# Fitting a nanobody to a DsbD N-terminal domain

How does a binder grip a surface where oily, polar and charged side chains sit close together? Covering the oily ones can pay, but any polar group stripped of water needs a new partner. That is the problem posed by the strands and loops of this target, a protein-disulfide reductase DsbD N-terminal domain-containing protein from Aquamicrobium sp.

Target sequence: MDRRAFLMFPAALLFAAAARAQPARLLPAEEAFRLSVRREAGGVLVFRWDIAQGHYLYRERFEARDAGTGAPLALDTGPGFMEEADANFGPSEVYYGEAVARLTPGEAARVNLVSQGCRKNEICYPPVSVTVDTRSLAIDEAGGGLDLDAAPEPR

The binder is a 126-residue nanobody, whose recognition loops are CDR1, CDR2 and CDR3.

Starting sequence: QVQLVESGGGLVQAGGSLRLSCAASGRTSSINTVGWFRQAPGKEREIVGAIYWNGSKTYYADSVRGRVTISRDYAQNTVYLQMNSLKPEDTAVYYCAASRYAIKNLENVEPFFDYWGQGTQVTVSS

Folding the sequences together gives this model.
Amino acid sequence: MDRRAFLMFPAALLFAAAARAQPARLLPAEEAFRLSVRREAGGVLVFRWDIAQGHYLYRERFEARDAGTGAPLALDTGPGFMEEADANFGPSEVYYGEAVARLTPGEAARVNLVSQGCRKNEICYPPVSVTVDTRSLAIDEAGGGLDLDAAPEPR
Amino acid sequence: QVQLVESGGGLVQAGGSLRLSCAASGRTSSINTVGWFRQAPGKEREIVGAIYWNGSKTYYADSVRGRVTISRDYAQNTVYLQMNSLKPEDTAVYYCAASRYAIKNLENVEPFFDYWGQGTQVTVSS
Repeated sequence: MDRRAFLMFPAALLFAAAARAQPARLLPAEEAFRLSVRREAGGVLVFRWDIAQGHYLYRERFEARDAGTGAPLALDTGPGFMEEADANFGPSEVYYGEAVARLTPGEAARVNLVSQGCRKNEICYPPVSVTVDTRSLAIDEAGGGLDLDAAPEPR
Repeated sequence: QVQLVESGGGLVQAGGSLRLSCAASGRTSSINTVGWFRQAPGKEREIVGAIYWNGSKTYYADSVRGRVTISRDYAQNTVYLQMNSLKPEDTAVYYCAASRYAIKNLENVEPFFDYWGQGTQVTVSS
């Protein structure tokens, strides 16, 4: 009873695999560099990006500011890897797989957080800006997400 | 929204030269890269070359290397494709396109171009 019906599933999977021969589709920045935030003891915010395969984030392009005052806020990051062939900025320190940044928000109610990354050997994304509420930890990507109308110039 | 308009196409003799123009308007601050593509009759569209909007980098396909130059006029928001030593096989519809991304090479880059002109015909007679 279970012979021919089950074998047809493998044939359908082969067609689905063939239909997936368009692998060059670019992940949206928020999927390629998936941000989460948590609070540690002492009120420190820990930002974590999960970085998709074949992508990296620039260490030196992280930026944080108090959204209310515009004042810069320090981000504490660890060492990354040197990417020697980066055509956008030349040799650059980058993260693969994961990036972590720590921030003491002080009196900031909201933090503007900027990051920038590339799909290795293919393209570099524009900078991504998000706003994080320091009490609720809500991330507002609509107000600070990828700005399709603002294509920043490489340094 | 970005709009692109090509001009400068036409009929030219083999060995001649032609300059195509791509005028950009609208929200041009969203542009990072401008590319020139062409499609010959019965063939797939192919990239000819690209330029970063700030002018810092240019790329050329091997099929046209040494015969074309891409440049930008910042005052007029215009990108040019200068073609020299034209051959009958250069006959095609030429398109300019714009990308918000900084491309790293010319391989399989067409999907990264968001805005397209209507195209201009170039015909090279022997």

Numbering runs sequentially along each chain rather than following an antibody scheme. All structures and binding effects here are inferred by computation, not observed. Each design makes one replacement in the current lead, initially the starting nanobody, and is compared with it.

## Design 1: S29R

Q: The starting nanobody has no reliable placement on the target, so its CDR1 residue Ser29 has no assignable contacts. In which direction does S29R push predicted binding?

A: Nowhere; it stays about level. The placement remains uncertain despite the added positive charge, and the lead is unchanged.

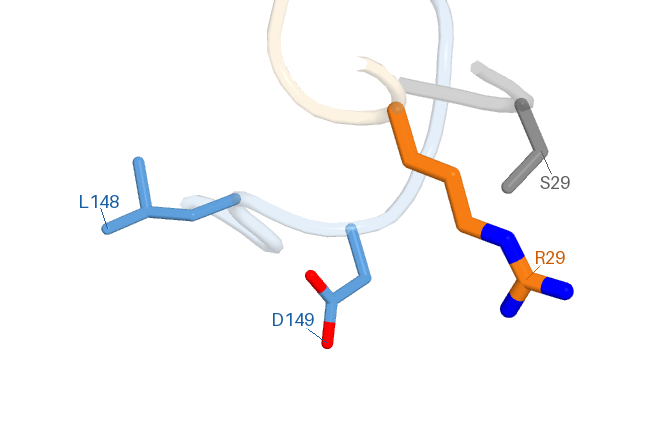
S29R near target Leu148 and Asp149, with the old side chain gray, the new one orange and target residues blue. Each close-up shows one of several predicted models, with close polar atoms joined by dashes; some don't hold up in repeat predictions, and the text doesn't count them.

## Design 2: R100L

Q: Binder Arg100, in CDR3, also has no established partner. Does R100L favour or disfavour modelled binding?

A: It disfavours binding and is dropped. Leucine trades a charge for a shorter, oily side chain, but without a dependable complex the cause is unclear.

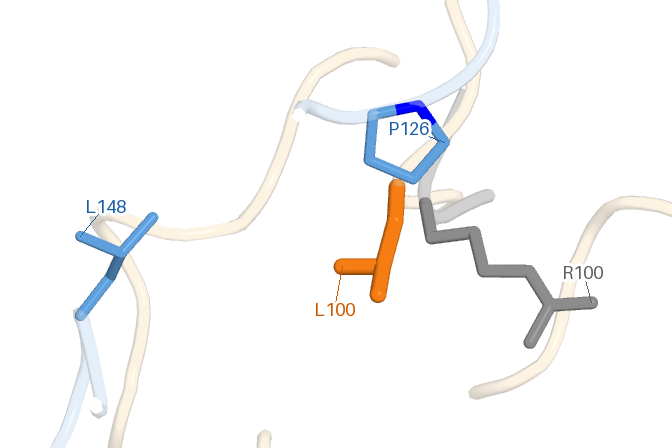
R100L with target Pro126 and Leu148.

## Design 3: S29Y

Q: Binder Ser29, still without known contacts, now becomes aromatic. Would S29Y be expected to bind better or worse than the current lead?

A: Worse, so serine stays. No clear binding mode emerges. Since the long arginine is tolerated here, size alone seems an insufficient explanation.

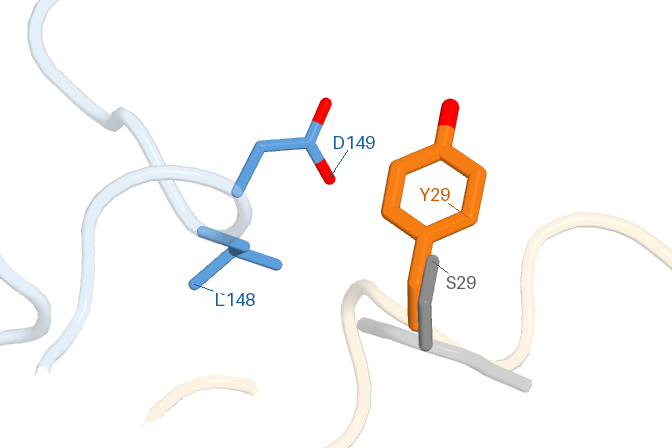
S29Y with target Leu148 and Asp149.

## Design 4: S30W

Q: The neighbouring Ser30 of CDR1 likewise has no defined contacts. What is the computed verdict on S30W?

A: Detrimental, and it is discarded. Tryptophan offers a broad surface for burial, yet the nanobody still finds no settled position, leaving the loss unexplained.

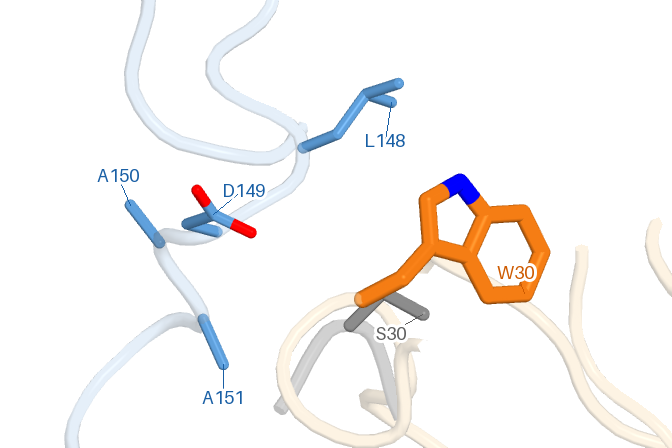
S30W with target Leu148, Asp149, Ala150 and Ala151.

## Design 5: S30R

Q: The same unplaced binder serine now takes a flexible, charged side chain. Is predicted complex formation favoured or disfavoured by S30R?

A: Neither, and the lead stands. Arg30 does rest against target Leu148, a reminder that a new contact need not bring a net gain.

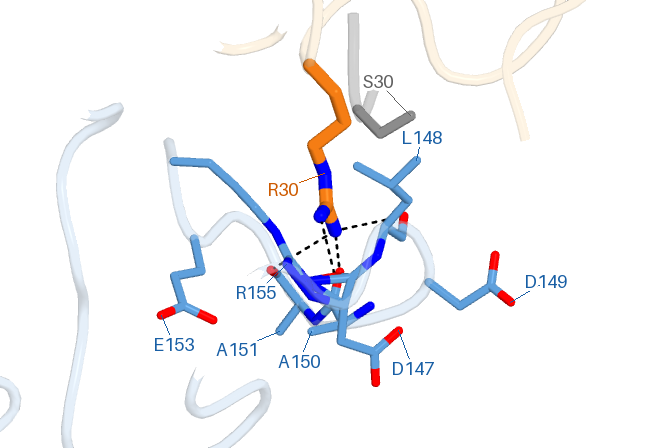
S30R amid target residues including Asp147, Leu148, Asp149 and Glu153.

## Design 6: K57R

Q: Binder Lys57 lies in CDR2, with no identifiable partner so far. Which way does K57R move predicted binding?

A: Upward, and this design becomes the current lead. The nanobody now has a credible placement, with Arg57 grazing target Ala87 and Asn88. Arginine keeps the charge but has a flat tip with more hydrogen-bond donors, which may suit this loop, though such light contact hardly explains the gain.

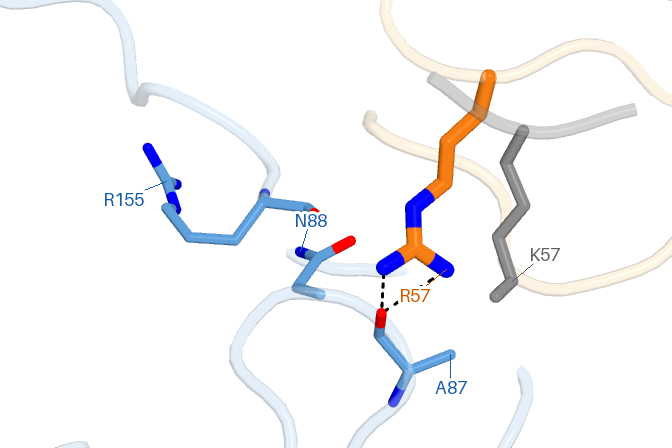
K57R with target Ala87, Asn88 and Arg155.

## Design 7: Y52V

Q: In the new lead, Tyr52 of CDR2 hydrogen-bonds to target Asn88. Does Y52V help or hinder modelled binding?

A: It hinders binding, so tyrosine is kept. The complex is no longer well defined. Valine is short and its side chain cannot hydrogen-bond, so it probably gives up a useful tether.

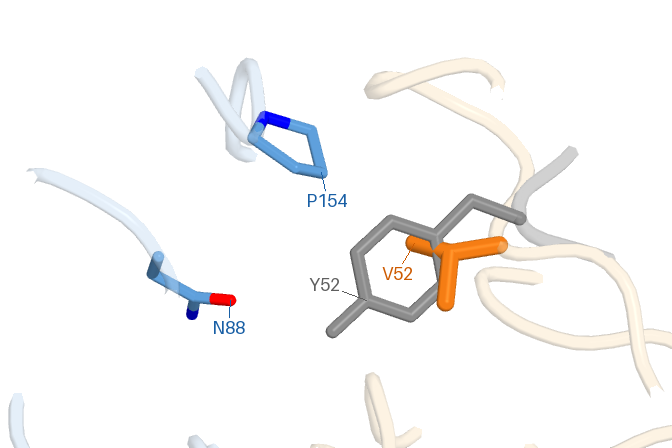
Y52V overlaid on the earlier design's pose, with target Asn88 and Pro154.

## Design 8: N54M

Q: Asn54, also in CDR2, only brushes target Glu153 and Pro154. Should N54M bind better or worse than the current lead, by prediction?

A: Far worse; it is rejected, and no reliable placement survives. Those faint contacts do not account for so large a loss. Asparagine often stabilises tight turns, so methionine may disturb the loop itself.

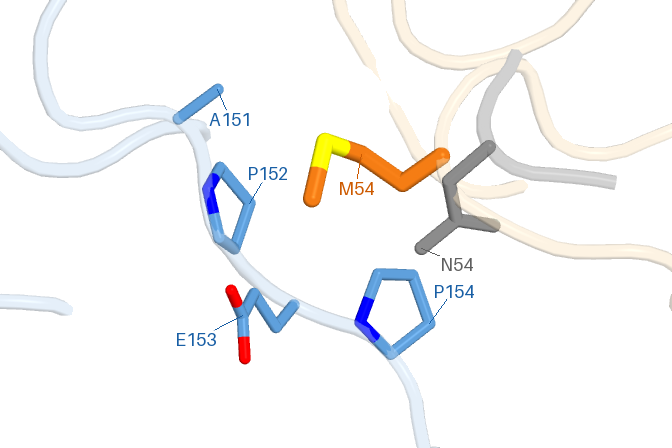
N54M overlaid on the earlier design's pose, with target Ala151, Pro152, Glu153 and Pro154.

## Design 9: R100W

Q: Binder Arg100 now lies against target Pro126. What is the predicted verdict on R100W?

A: Strongly detrimental, so arginine remains. The model loses its clear binding mode. Aromatic rings often stack well on proline, but leucine and tryptophan both do worse here, suggesting that arginine's flexibility or charged tip matters.

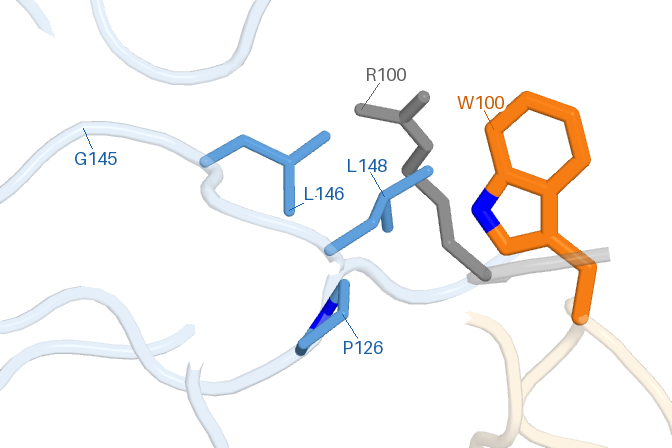
R100W with target Pro126, Gly145, Leu146 and Leu148.

## Design 10: P111R

Q: Pro111 of CDR3 makes no lasting contact with the target. Is modelled complex formation favoured or disfavoured by P111R?

A: Favoured, and the current lead now carries both K57R and P111R. Arg111 forms a salt bridge with target Glu122, while binder Arg57 settles against target Ala87. Reaching an acidic side chain from a previously idle position is the likely benefit.

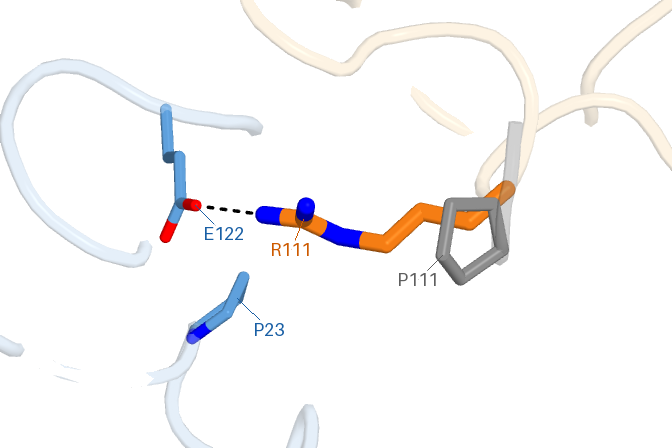
P111R with target Pro23 and Glu122.

## Design 11: N105D

Q: Asn105 of CDR3 hydrogen-bonds to the backbone of target Asn121. In which direction does N105D push computed binding?

A: Sharply downward, and it is not kept. The placement becomes uncertain. Aspartate has nearly the same shape, but lacks the amide's hydrogen-bond donor and brings a negative charge close to target Glu122; either could be responsible.

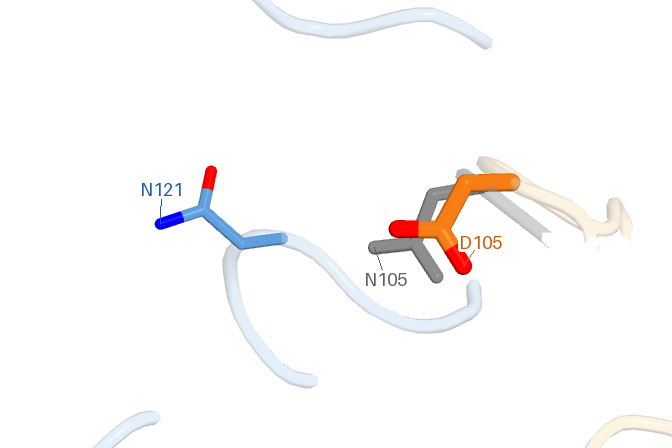
N105D with target Asn121.

## Design 12: R111K

Q: Binder Arg111 holds the salt bridge to target Glu122. Does R111K favour or disfavour predicted binding?

A: It disfavours binding, so arginine stays. Lys111 preserves the bridge, and binder Ile103 gains contact with target Ile123, but the lysine sits near the positive target Arg119. Repulsion plausibly outweighs the added packing: where a charge lands matters as well as its sign.

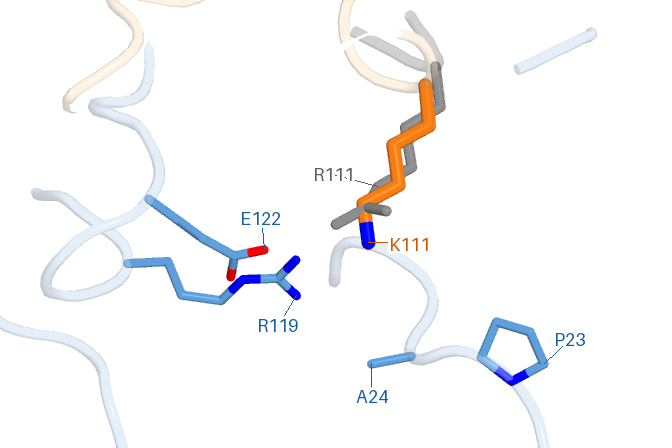
R111K with target Pro23, Ala24, Arg119 and Glu122.

## Design 13: Y101H

Q: Tyr101 of CDR3 nestles against target Leu26, Ile123, Tyr125 and Pro126. Would Y101H be expected to bind better or worse than the current lead?

A: Much worse, and it is set aside. No dependable complex remains. Histidine's smaller, more polar ring probably covers this hydrophobic patch poorly.

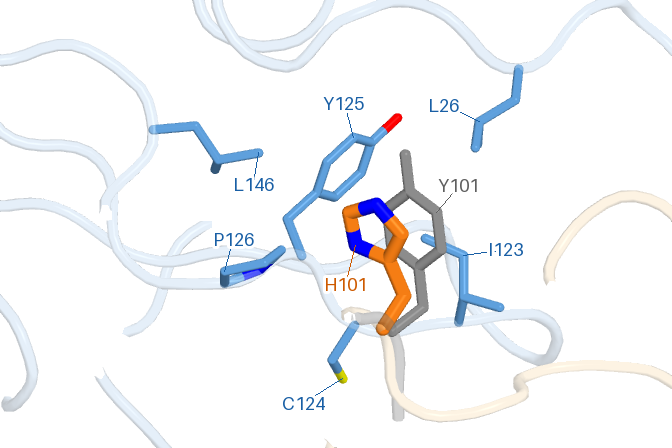
Y101H overlaid on the earlier design's pose, with target residues including Leu26, Ile123, Tyr125 and Pro126.

## Design 14: N105Y

Q: Binder Asn105, bonded to the target's Asn121 backbone, now becomes aromatic. What is the computed verdict on N105Y?

A: Severely detrimental; asparagine is retained. Again the nanobody cannot be placed with confidence. Tyrosine is neutral, so unwanted charge cannot explain both losses at this position. Their common feature is removal of a compact amide that seems well placed for the backbone bond.

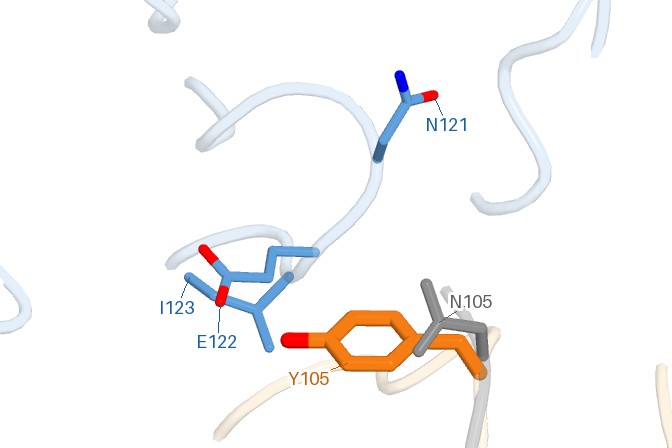
N105Y overlaid on the earlier design's pose, with target Asn121, Glu122 and Ile123.

## Design 15: I31V

Q: Ile31 of CDR1 has no consistent contact with the target. Is predicted complex formation favoured or disfavoured by I31V?

A: Neither, and the lead keeps isoleucine. Val31 makes no consistent contact either. Trimming one carbon away from the interface apparently matters little.

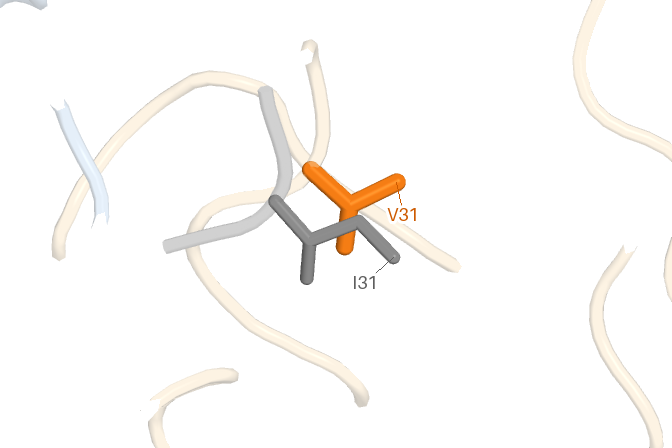
I31V, with no target residue close enough to be drawn.

## Design 16: K104L

Q: Lys104 of CDR3 hydrogen-bonds to target Tyr56, forms a salt bridge with Asp86, and presses against Asn121, Glu122, Ile123 and Cys124. Its backbone also hydrogen-bonds to that of Glu122. Which way does K104L move modelled binding?

A: Strongly upward, and L104 joins the two arginines in the current lead. Leucine gives up the bonds to Tyr56 and Asp86, keeps the backbone bond and the packing, and adds contact with target Ala87 and Asn88. The position seems to be enclosed enough that a branched hydrocarbon fills it better, without the cost of pulling a charge out of water.

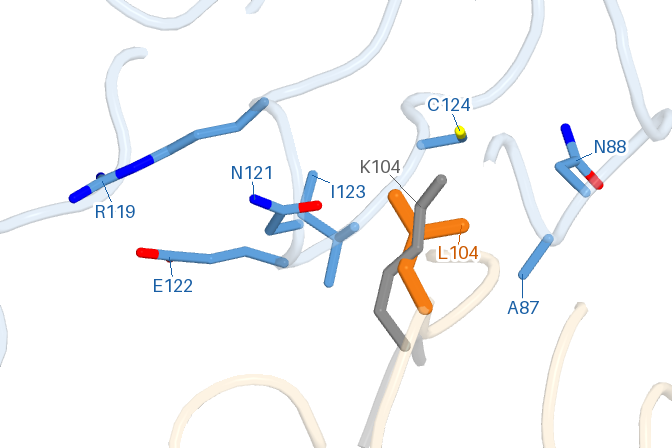
K104L with target residues including Ala87, Asn88, Glu122, Ile123 and Cys124.

## Design 17: Y59G

Q: Tyr59 of CDR2 makes only glancing contact with target Ala87. Does Y59G help or hinder predicted binding?

A: It hinders binding and is dropped. Gly59 has no persistent target contact, and renewed packing of binder Arg100 on target Pro126 does not compensate. So small a lost contact explains little; glycine may also loosen the nanobody's local structure.

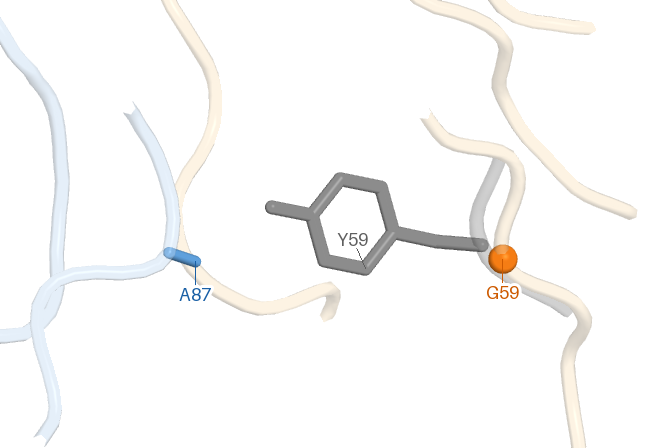
Y59G with target Ala87.

## Design 18: N32F

Q: Asn32 of CDR1 lightly touches target Pro126. Would N32F be expected to bind better or worse than the current lead?

A: Worse, so asparagine stays. Phe32 merely skims target Asn88. Binder Arg100 gains packing on Pro126, but binder Phe112 loses its contact with target Glu122. The bulky ring may shift CDR3 while burying little surface itself.

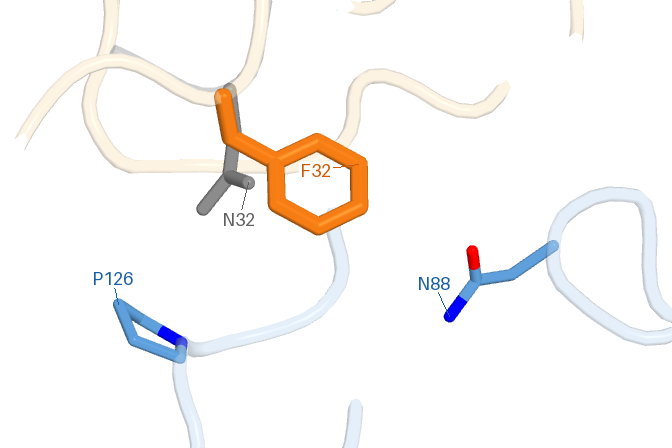
N32F with target Asn88 and Pro126.

## What this target wants from a binder

The best design overall is design 16, carrying K57R, P111R and K104L. It is predicted to bind far better than the starting nanobody, with a confidently modelled interface.

Final sequence: QVQLVESGGGLVQAGGSLRLSCAASGRTSSINTVGWFRQAPGKEREIVGAIYWNGSRTYYADSVRGRVTISRDYAQNTVYLQMNSLKPEDTAVYYCAASRYAILNLENVERFFDYWGQGTQVTVSS

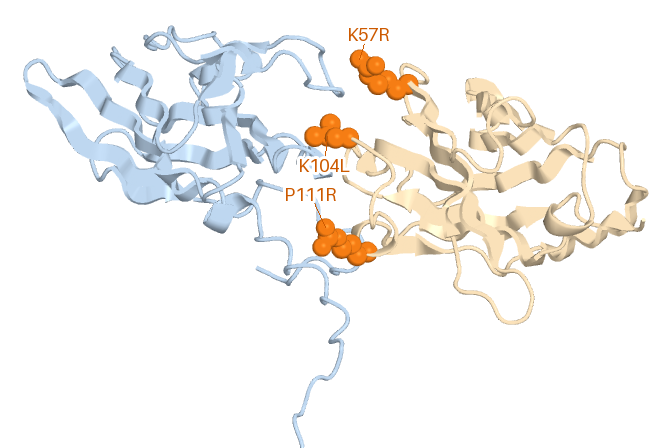
The whole final complex, with the target pale blue, the binder pale orange and side chains that differ from the start as orange spheres.

The predictions favour a CDR3 that lies along the target's stretch from Asn121 to Pro126. Binder Ala102 and Leu104 form backbone hydrogen bonds with target Cys124 and Glu122, respectively, and leucine suits position 104 much better than lysine. Position 101 favours a large aromatic side chain over target Leu26, Ile123, Tyr125 and Pro126. Binder Phe112 adds cover on Leu26, Glu122 and Ile123, though neither it nor Ala102 is varied here.

Around this core, the preferred polar groups are specific. Position 105 favours asparagine for the target's Asn121 backbone. Position 111 favours arginine, which pairs with target Glu122 and rests on Pro23. In CDR2, Arg57 packs against target Ala87 and hydrogen-bonds to its backbone.

The predictions argue against shrinking the ring at 101, replacing the amide at 105, putting lysine at 111 near target Arg119, or making position 100 hydrophobic. They also favour keeping binder Tyr52, Asn54 and Tyr59, and disfavour the aromatic replacements tried in CDR1. Hydrophobic bulk appears to pay where the target closes around it, and charge where it meets a partner while staying clear of like charges.